# Mutations in an antibody Fv against a Streptomyces helix-turn-helix transcriptional regulator

A tryptophan in a helix rich in charged residues marks the site on this target, a helix-turn-helix transcriptional regulator from Streptomyces.

Target sequence, possibly one domain of the protein: MPPQDHPTWLLDERRALGDRIRERRMWRDLTQEKLAERAGVSRDTVQRIERGTSDPRYSQLARIARALDTPLAELLS

Starting Fv: VH: EVQLVQSGAEVKKPGASVKVSCKASGYTFTDHNMHWVRQAPGQGLEWIGGILVPRGLTFYRRKFQGRVTMTADTSTSTVYMELSSLRSEDTAVYYCARSDGEGMVLSYWGQGTLVTVSS VL: DVQVTQSPSSLSASVGDRVTITCRSSESIYGINEFGVVSWYLHKPGKAPQLLIYEASKRASGVPDRFSGSGSGTDFTLTISSLQPEDFATYYCQQWFGPTITFGQGTKVEIK

A model of the two together, with the target as the first chain:
């Protein structure tokens, strides 16, 4: 399925979200593989979310926040 | 062998600032975060904050927010903690500690730096 | 901030005694119960703190097997099965919540 065009502000927000997730993962000294295992998602899912190349589902974000022991609101802000 | 070597003891007056250094060796400096913990006389250990070394991102305990600044110099493998507006209750031994084990286990500690705040 | 409380604050014991120290947080937060993110440290005056237990129950390298940790939820314990002369120290639990670390207030273990 070809990707849809997205406005620049949305792509920027996805990249910012991915950066915050990567920073919290690095703060916890976790590999992408270990974070994925804890969150119950694939490593590729973590990688794409961190790069800002996928639009994460709410359930994926909630699982990642739980695995990072951090409130979801802190990842979104 | 991992080593964290801190700068020497300091004596300061109330209202001044102090900057303590922690030089790391024996590991890849940018692979680990650094934390600062203090112990005032007759008190327990108190976490002050930490720094994500490669990014300079910091997390501080709320009571220190606005008075503490942590920085890292990757060229010298050194982390700094600066505490401003010093009060007598800031008299303590200040430790740096490298995190391991998912970033939250403090396995390696510096020797400590006594900071005395007195008139 | 989440509070972490140790009990007792101090105790006196003899060599050979079994010592139990508890650590309780004021609330359970994301992942803390599930991932066992509690650590225990030993601290003697004039020395840096020493890691004893991580992930609630795992002994750090070189730590004698008389030290054990257990617990879940908001309640964790450190047990010294047979106190030795070198075990007189202050013991701290460490929990973390979100991006921050919290130590218990400490438990001082003194010889009778």

Binder residues carry the prefix VH or VL, and all others belong to the target. Numbering is sequential along each chain and follows no antibody scheme. Every structure, gain, loss and neutral result is a computational estimate, not a measurement.

At the start, VH Asn33, VH His35 and VH Phe59 surround the target's tryptophan, Trp27. VH Met104 and VL Trp96 rest against Arg28, while VL Tyr30 covers the loop from Asp69 to Pro71.

## Trial 1: VH M104Q

The predicted effect of VH M104Q, in CDR-H3, is positive. Methionine only packs against Arg28, whereas glutamine also hydrogen-bonds to its backbone and side chain. A neutral amide probably suits this polar spot better, even though VH Glu102 loses its salt bridge to Arg38. This variant becomes the current lead.

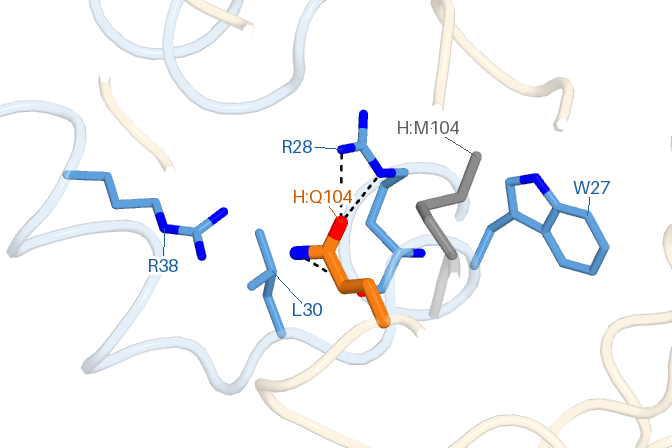
VH M104Q beside Trp27, Arg28, Leu30 and Arg38, with the old side chain gray, the new one orange and target residues blue. Throughout, dashed lines are the polar contacts of just the one model drawn; only those that persist from model to model count as bonds in the text.

## Trial 2: VH G50E

VH G50E, in CDR-H2, is strongly disfavored by the calculation and is dropped. The glycine only grazes Trp27, and the variant cannot be placed reliably on the target. There may be no room for a charged side chain beside the indole ring.

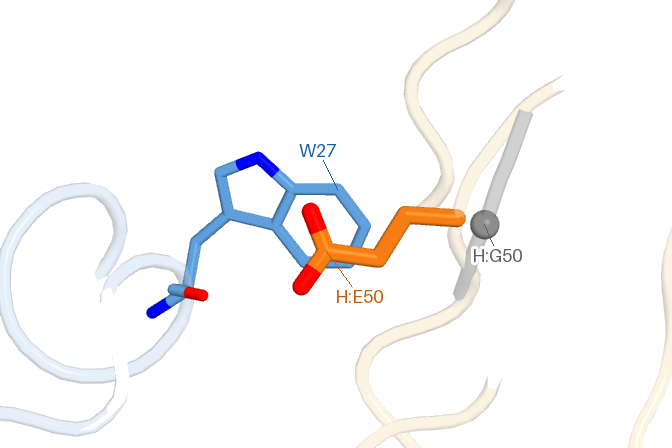
VH G50E near Trp27, with the variant laid onto the earlier design's pose.

## Trial 3: VL G98R

VL G98R, in CDR-L3, has a large negative predicted effect and is also discarded. The glycine backbone hydrogen-bonds to Arg28 and to the backbone of Asp69. The arginine variant yields no trustworthy pose, so the cause is uncertain, but such a close approach may not tolerate bulk or another positive charge.

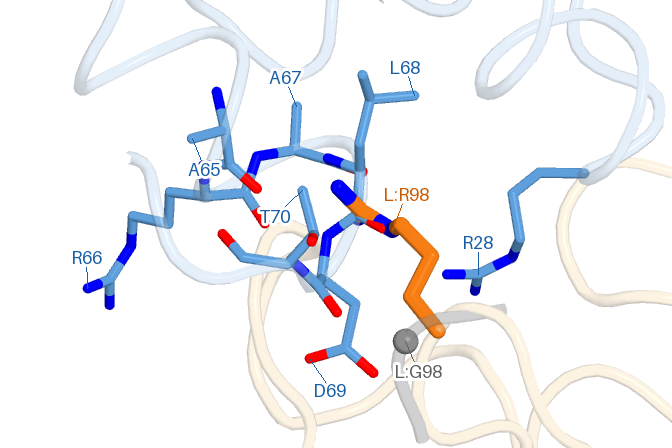
VL G98R superimposed on the earlier design's pose, with Arg28 and target residues Ala65 to Thr70.

## Trial 4: VL W96P

The calculation favors VL W96P, in CDR-L3. The binder's tryptophan lies against Trp27 and Arg28, while proline makes no lasting target contact. VH Glu102 gains salt bridges to Arg28 and Arg38, although VH Asn33 and VH Ser99 lose hydrogen bonds to Asp29. Removing the large ring may let the charged groups pair more effectively. The mutation is carried forward.

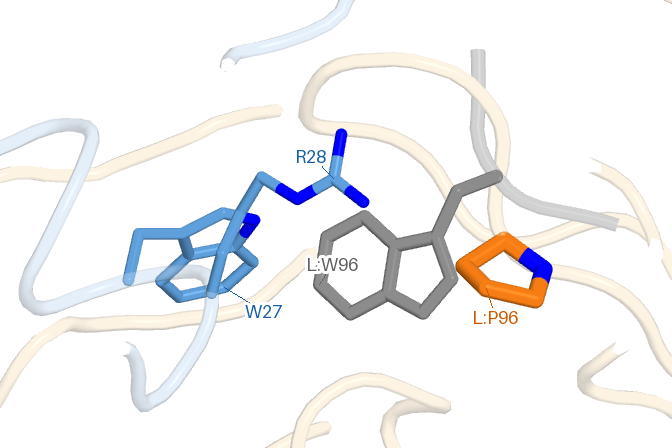
VL W96P with Trp27 and Arg28.

## Trial 5: VL P99T

For VL P99T, further along CDR-L3, the predicted effect is positive. Threonine keeps the backbone hydrogen bond to Trp27 and packs against Arg24, a contact that proline lacks in the current lead. VH Asn33 regains hydrogen bonds to Asp29 and the Met26 backbone, and framework residue VH Trp47 meets Trp27, while a few CDR-H2 contacts lapse. A less constrained loop may seat the helix better. The mutation joins the current lead.

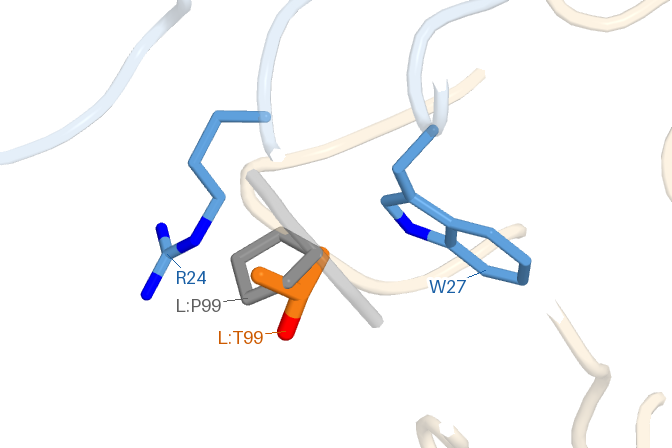
VL P99T with Arg24 and Trp27.

## Trial 6: VH L57K

VH L57K, in CDR-H2, is about neutral in the calculation. Both side chains lie against Glu23, and lysine forms no salt bridge with it. Its aliphatic stem probably just stands in for leucine. The current lead is unchanged.

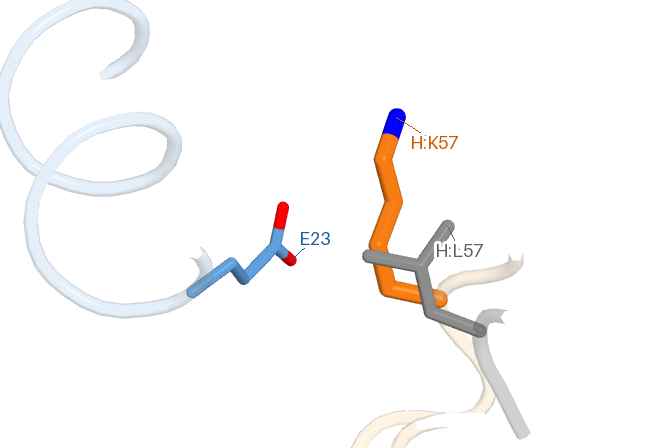
VH L57K next to Glu23.

## Trial 7: VL T99Y

The predicted effect of VL T99Y is strongly negative. Tyrosine retains threonine's contacts with Arg24 and Trp27 and adds a hydrogen bond to Arg24, while VH Glu102 loses contact with Lys34. These changes hardly explain so large a penalty. Since proline and threonine are both compact, the ring may be too bulky here. Threonine stays.

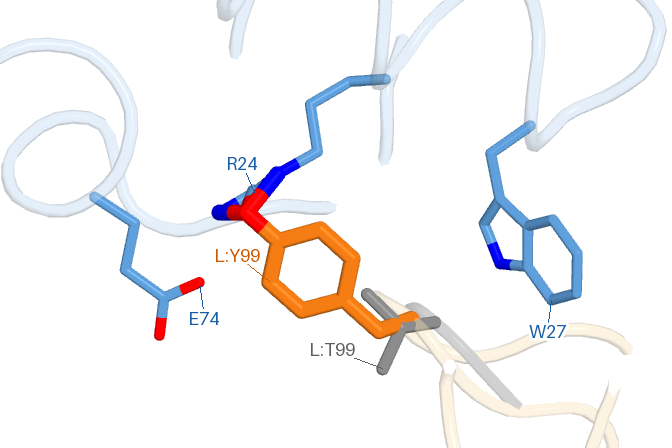
VL T99Y with Arg24, Trp27 and Glu74.

## Trial 8: VH Q104E

The calculation strongly disfavors VH Q104E. In the current lead, glutamine rests on Arg28 and hydrogen-bonds to the Trp27 backbone. Glutamate trades that bond for a salt bridge with Arg28, and the links from VH Asn33 to Asp29 and from VH Glu102 to Arg38 disappear. A carboxylate cannot donate a hydrogen bond and may be repelled by Asp29, which could outweigh the new ion pair. Glutamine is retained.

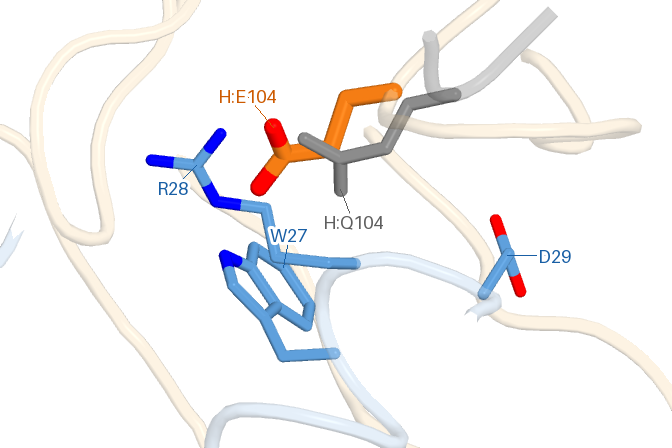
VH Q104E with Trp27, Arg28 and Asp29.

## Trial 9: VH L52F

VH L52F, in CDR-H2, has a strongly negative predicted effect and is not kept. Leucine touches both Glu23 and Met26, but phenylalanine holds only Met26. Contacts from VH Glu102 to Lys34 and from VL Tyr30 to Arg66 also go. A branched aliphatic group seems to fit this helix face better than a flat ring.

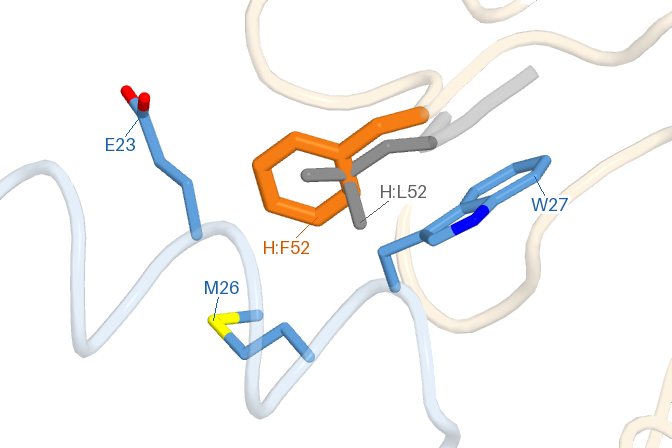
VH L52F with Glu23, Met26 and Trp27.

## Trial 10: VH R55E

The CDR-H2 charge reversal VH R55E is heavily disfavored by the calculation. Arginine sits near the like charge of Arg22, but packs against Glu23 and forms a salt bridge with it. Glutamate pairs with Arg22 and gives up Glu23, suggesting that the Glu23 interaction is worth more than relief from the repulsion. Arginine remains.

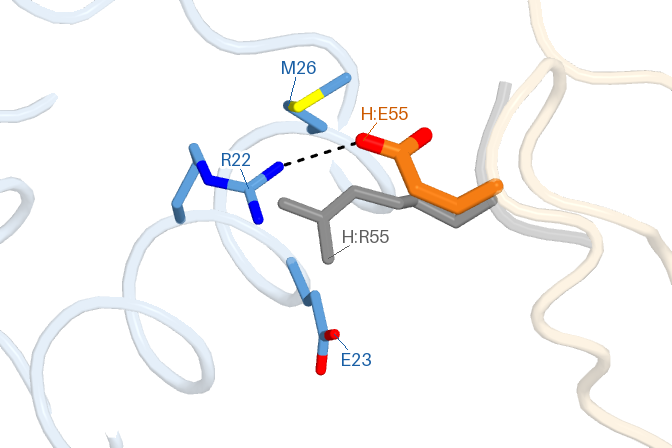
VH R55E with Arg22, Glu23 and Met26.

## Trial 11: VH Q104R

With VH Q104R, the predicted effect is large and negative. Arginine leans on Trp27, loses glutamine's hydrogen bond to that residue's backbone and brings positive charge close to Arg28. VH Asn33 again loses its bond to Asp29. Taken with the methionine and glutamate results, this points to a preference for a polar but uncharged side chain. The current lead stands.

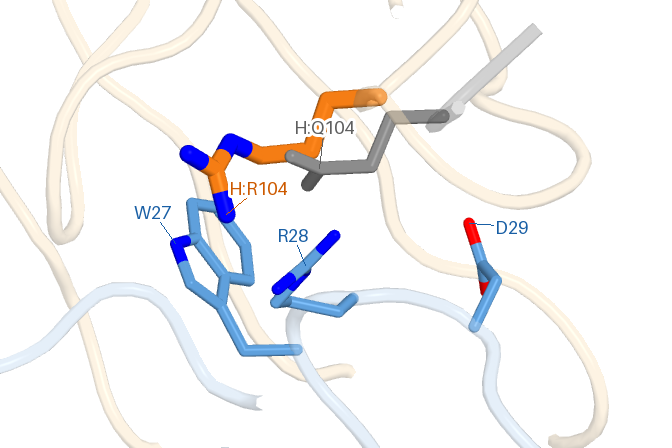
VH Q104R with Trp27, Arg28 and Asp29.

## Trial 12: VH H35M

VH H35M, in CDR-H1, is disfavored by the calculation and is set aside. Both residues pack against Trp27, so the contacts do not explain the difference. The rigid histidine ring may support the indole better than a flexible chain does.

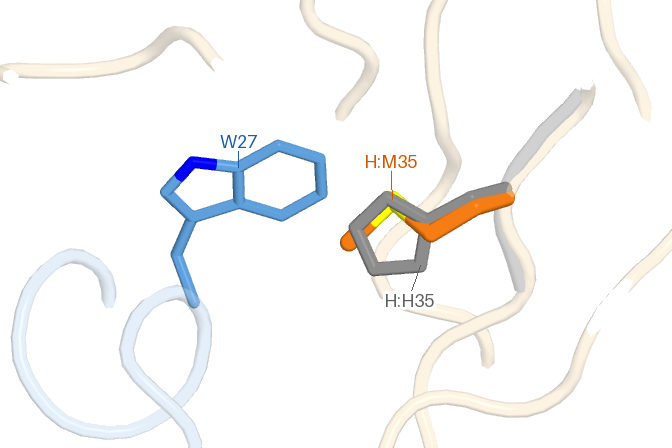
VH H35M beside Trp27.

## Trial 13: VH G101K

The prediction for VH G101K, in CDR-H3, is essentially unchanged. Like glycine, lysine only brushes Arg28 and Asp29, so its charge may face solvent. Elsewhere, VL Ile32 gains packing with Asp69 and VH Glu102 loses packing with Arg38. The mutation is not adopted.

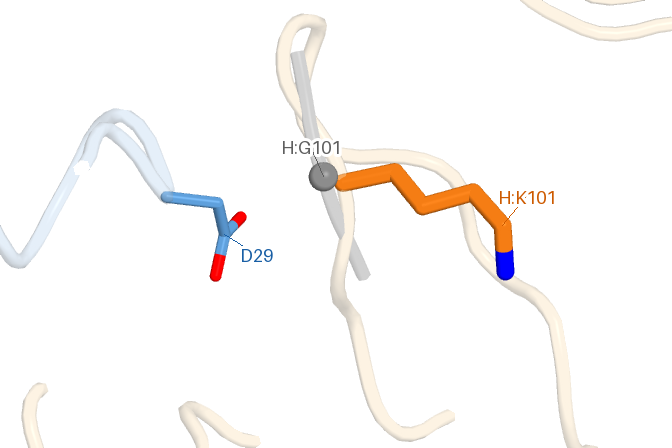
VH G101K near Asp29.

## Trial 14: VL I29K

VL I29K, in CDR-L1, is favored by the calculation. Isoleucine contacts Asp69 and Pro71, with its backbone hydrogen-bonded to Asp69, whereas lysine has no persistent target contact. VL Ile32 comes to rest on Asp69, and VH Glu102 loses a salt bridge to Lys34. The contacts do not account for the gain, though the loop may settle differently or benefit from positive charge near Asp69. This variant becomes the current lead.

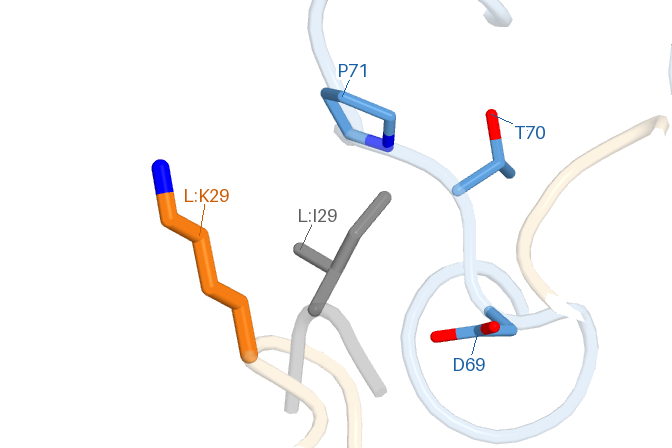
VL I29K with Asp69, Thr70 and Pro71.

## Trial 15: VL Y30F

VL Y30F, also in CDR-L1, has a roughly neutral predicted effect. Tyrosine spans Asp69, Thr70 and Pro71, while phenylalanine touches only Asp69. The hydroxyl and the wider coverage apparently add little. The current lead keeps tyrosine.

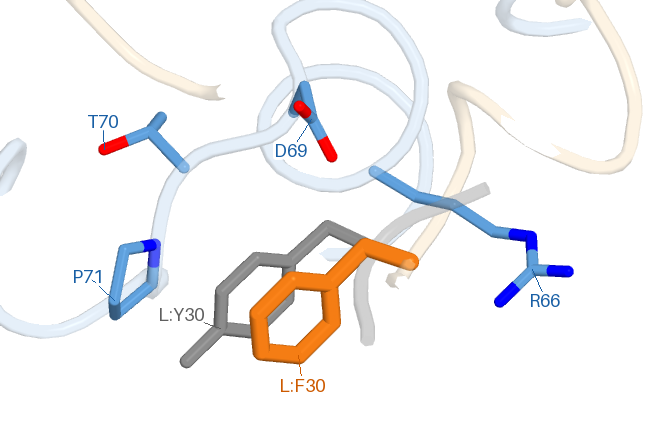
VL Y30F with Arg66, Asp69, Thr70 and Pro71.

## VH M104Q + VL I29K + VL W96P + VL P99T

The best design of the series carries these four mutations. The calculation strongly favors it over the start, and its interface is predicted with confidence.

Final Fv: VH: EVQLVQSGAEVKKPGASVKVSCKASGYTFTDHNMHWVRQAPGQGLEWIGGILVPRGLTFYRRKFQGRVTMTADTSTSTVYMELSSLRSEDTAVYYCARSDGEGQVLSYWGQGTLVTVSS VL: DVQVTQSPSSLSASVGDRVTITCRSSESKYGINEFGVVSWYLHKPGKAPQLLIYEASKRASGVPDRFSGSGSGTDFTLTISSLQPEDFATYYCQQPFGTTITFGQGTKVEIK

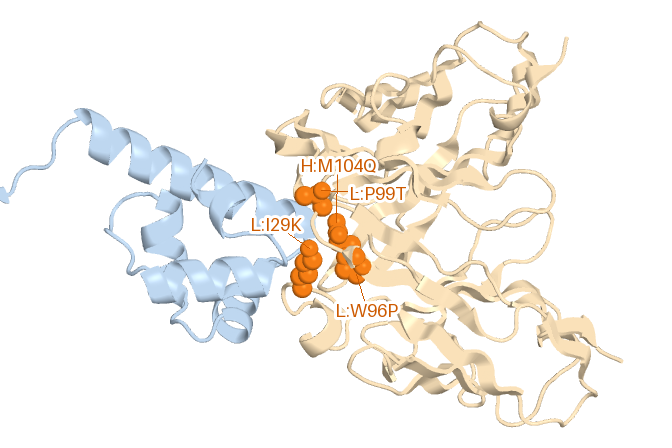
The whole final complex, with the target pale blue, the binder pale orange and side chains that differ from the start as orange spheres.

## What the predictions favor at this site

The modelled interface centers on Trp27, enclosed by VH Asn33 and the rings of VH His35, VH Trp47 and VH Phe59. Around it, the predictions favor neutral amides that hydrogen-bond to the target backbone, as VH Asn33 and VH Gln104 do, and a compact threonine at VL 99 against Arg24. They also favor leucine at VH 52 across Glu23 and Met26, and arginine at VH 55 paired with Glu23. VH Glu102 and VL Glu34 form salt bridges to Arg38 and Arg66, although no trial mutates either.

Proline at VL 96 and lysine at VL 29 are preferred without steady target contact, so more contact is not always better. VH 57, VH 101 and VL 30 tolerate the substitutions tried.

The predictions argue against large charged residues in place of VH Gly50 or VL Gly98, aromatic rings at VH 52 or VL 99, methionine at VH 35, an acid at VH 55 and either charge at VH 104. On this arginine-rich surface, a new salt bridge is disfavored in both cases where an introduced glutamate displaces an existing polar interaction.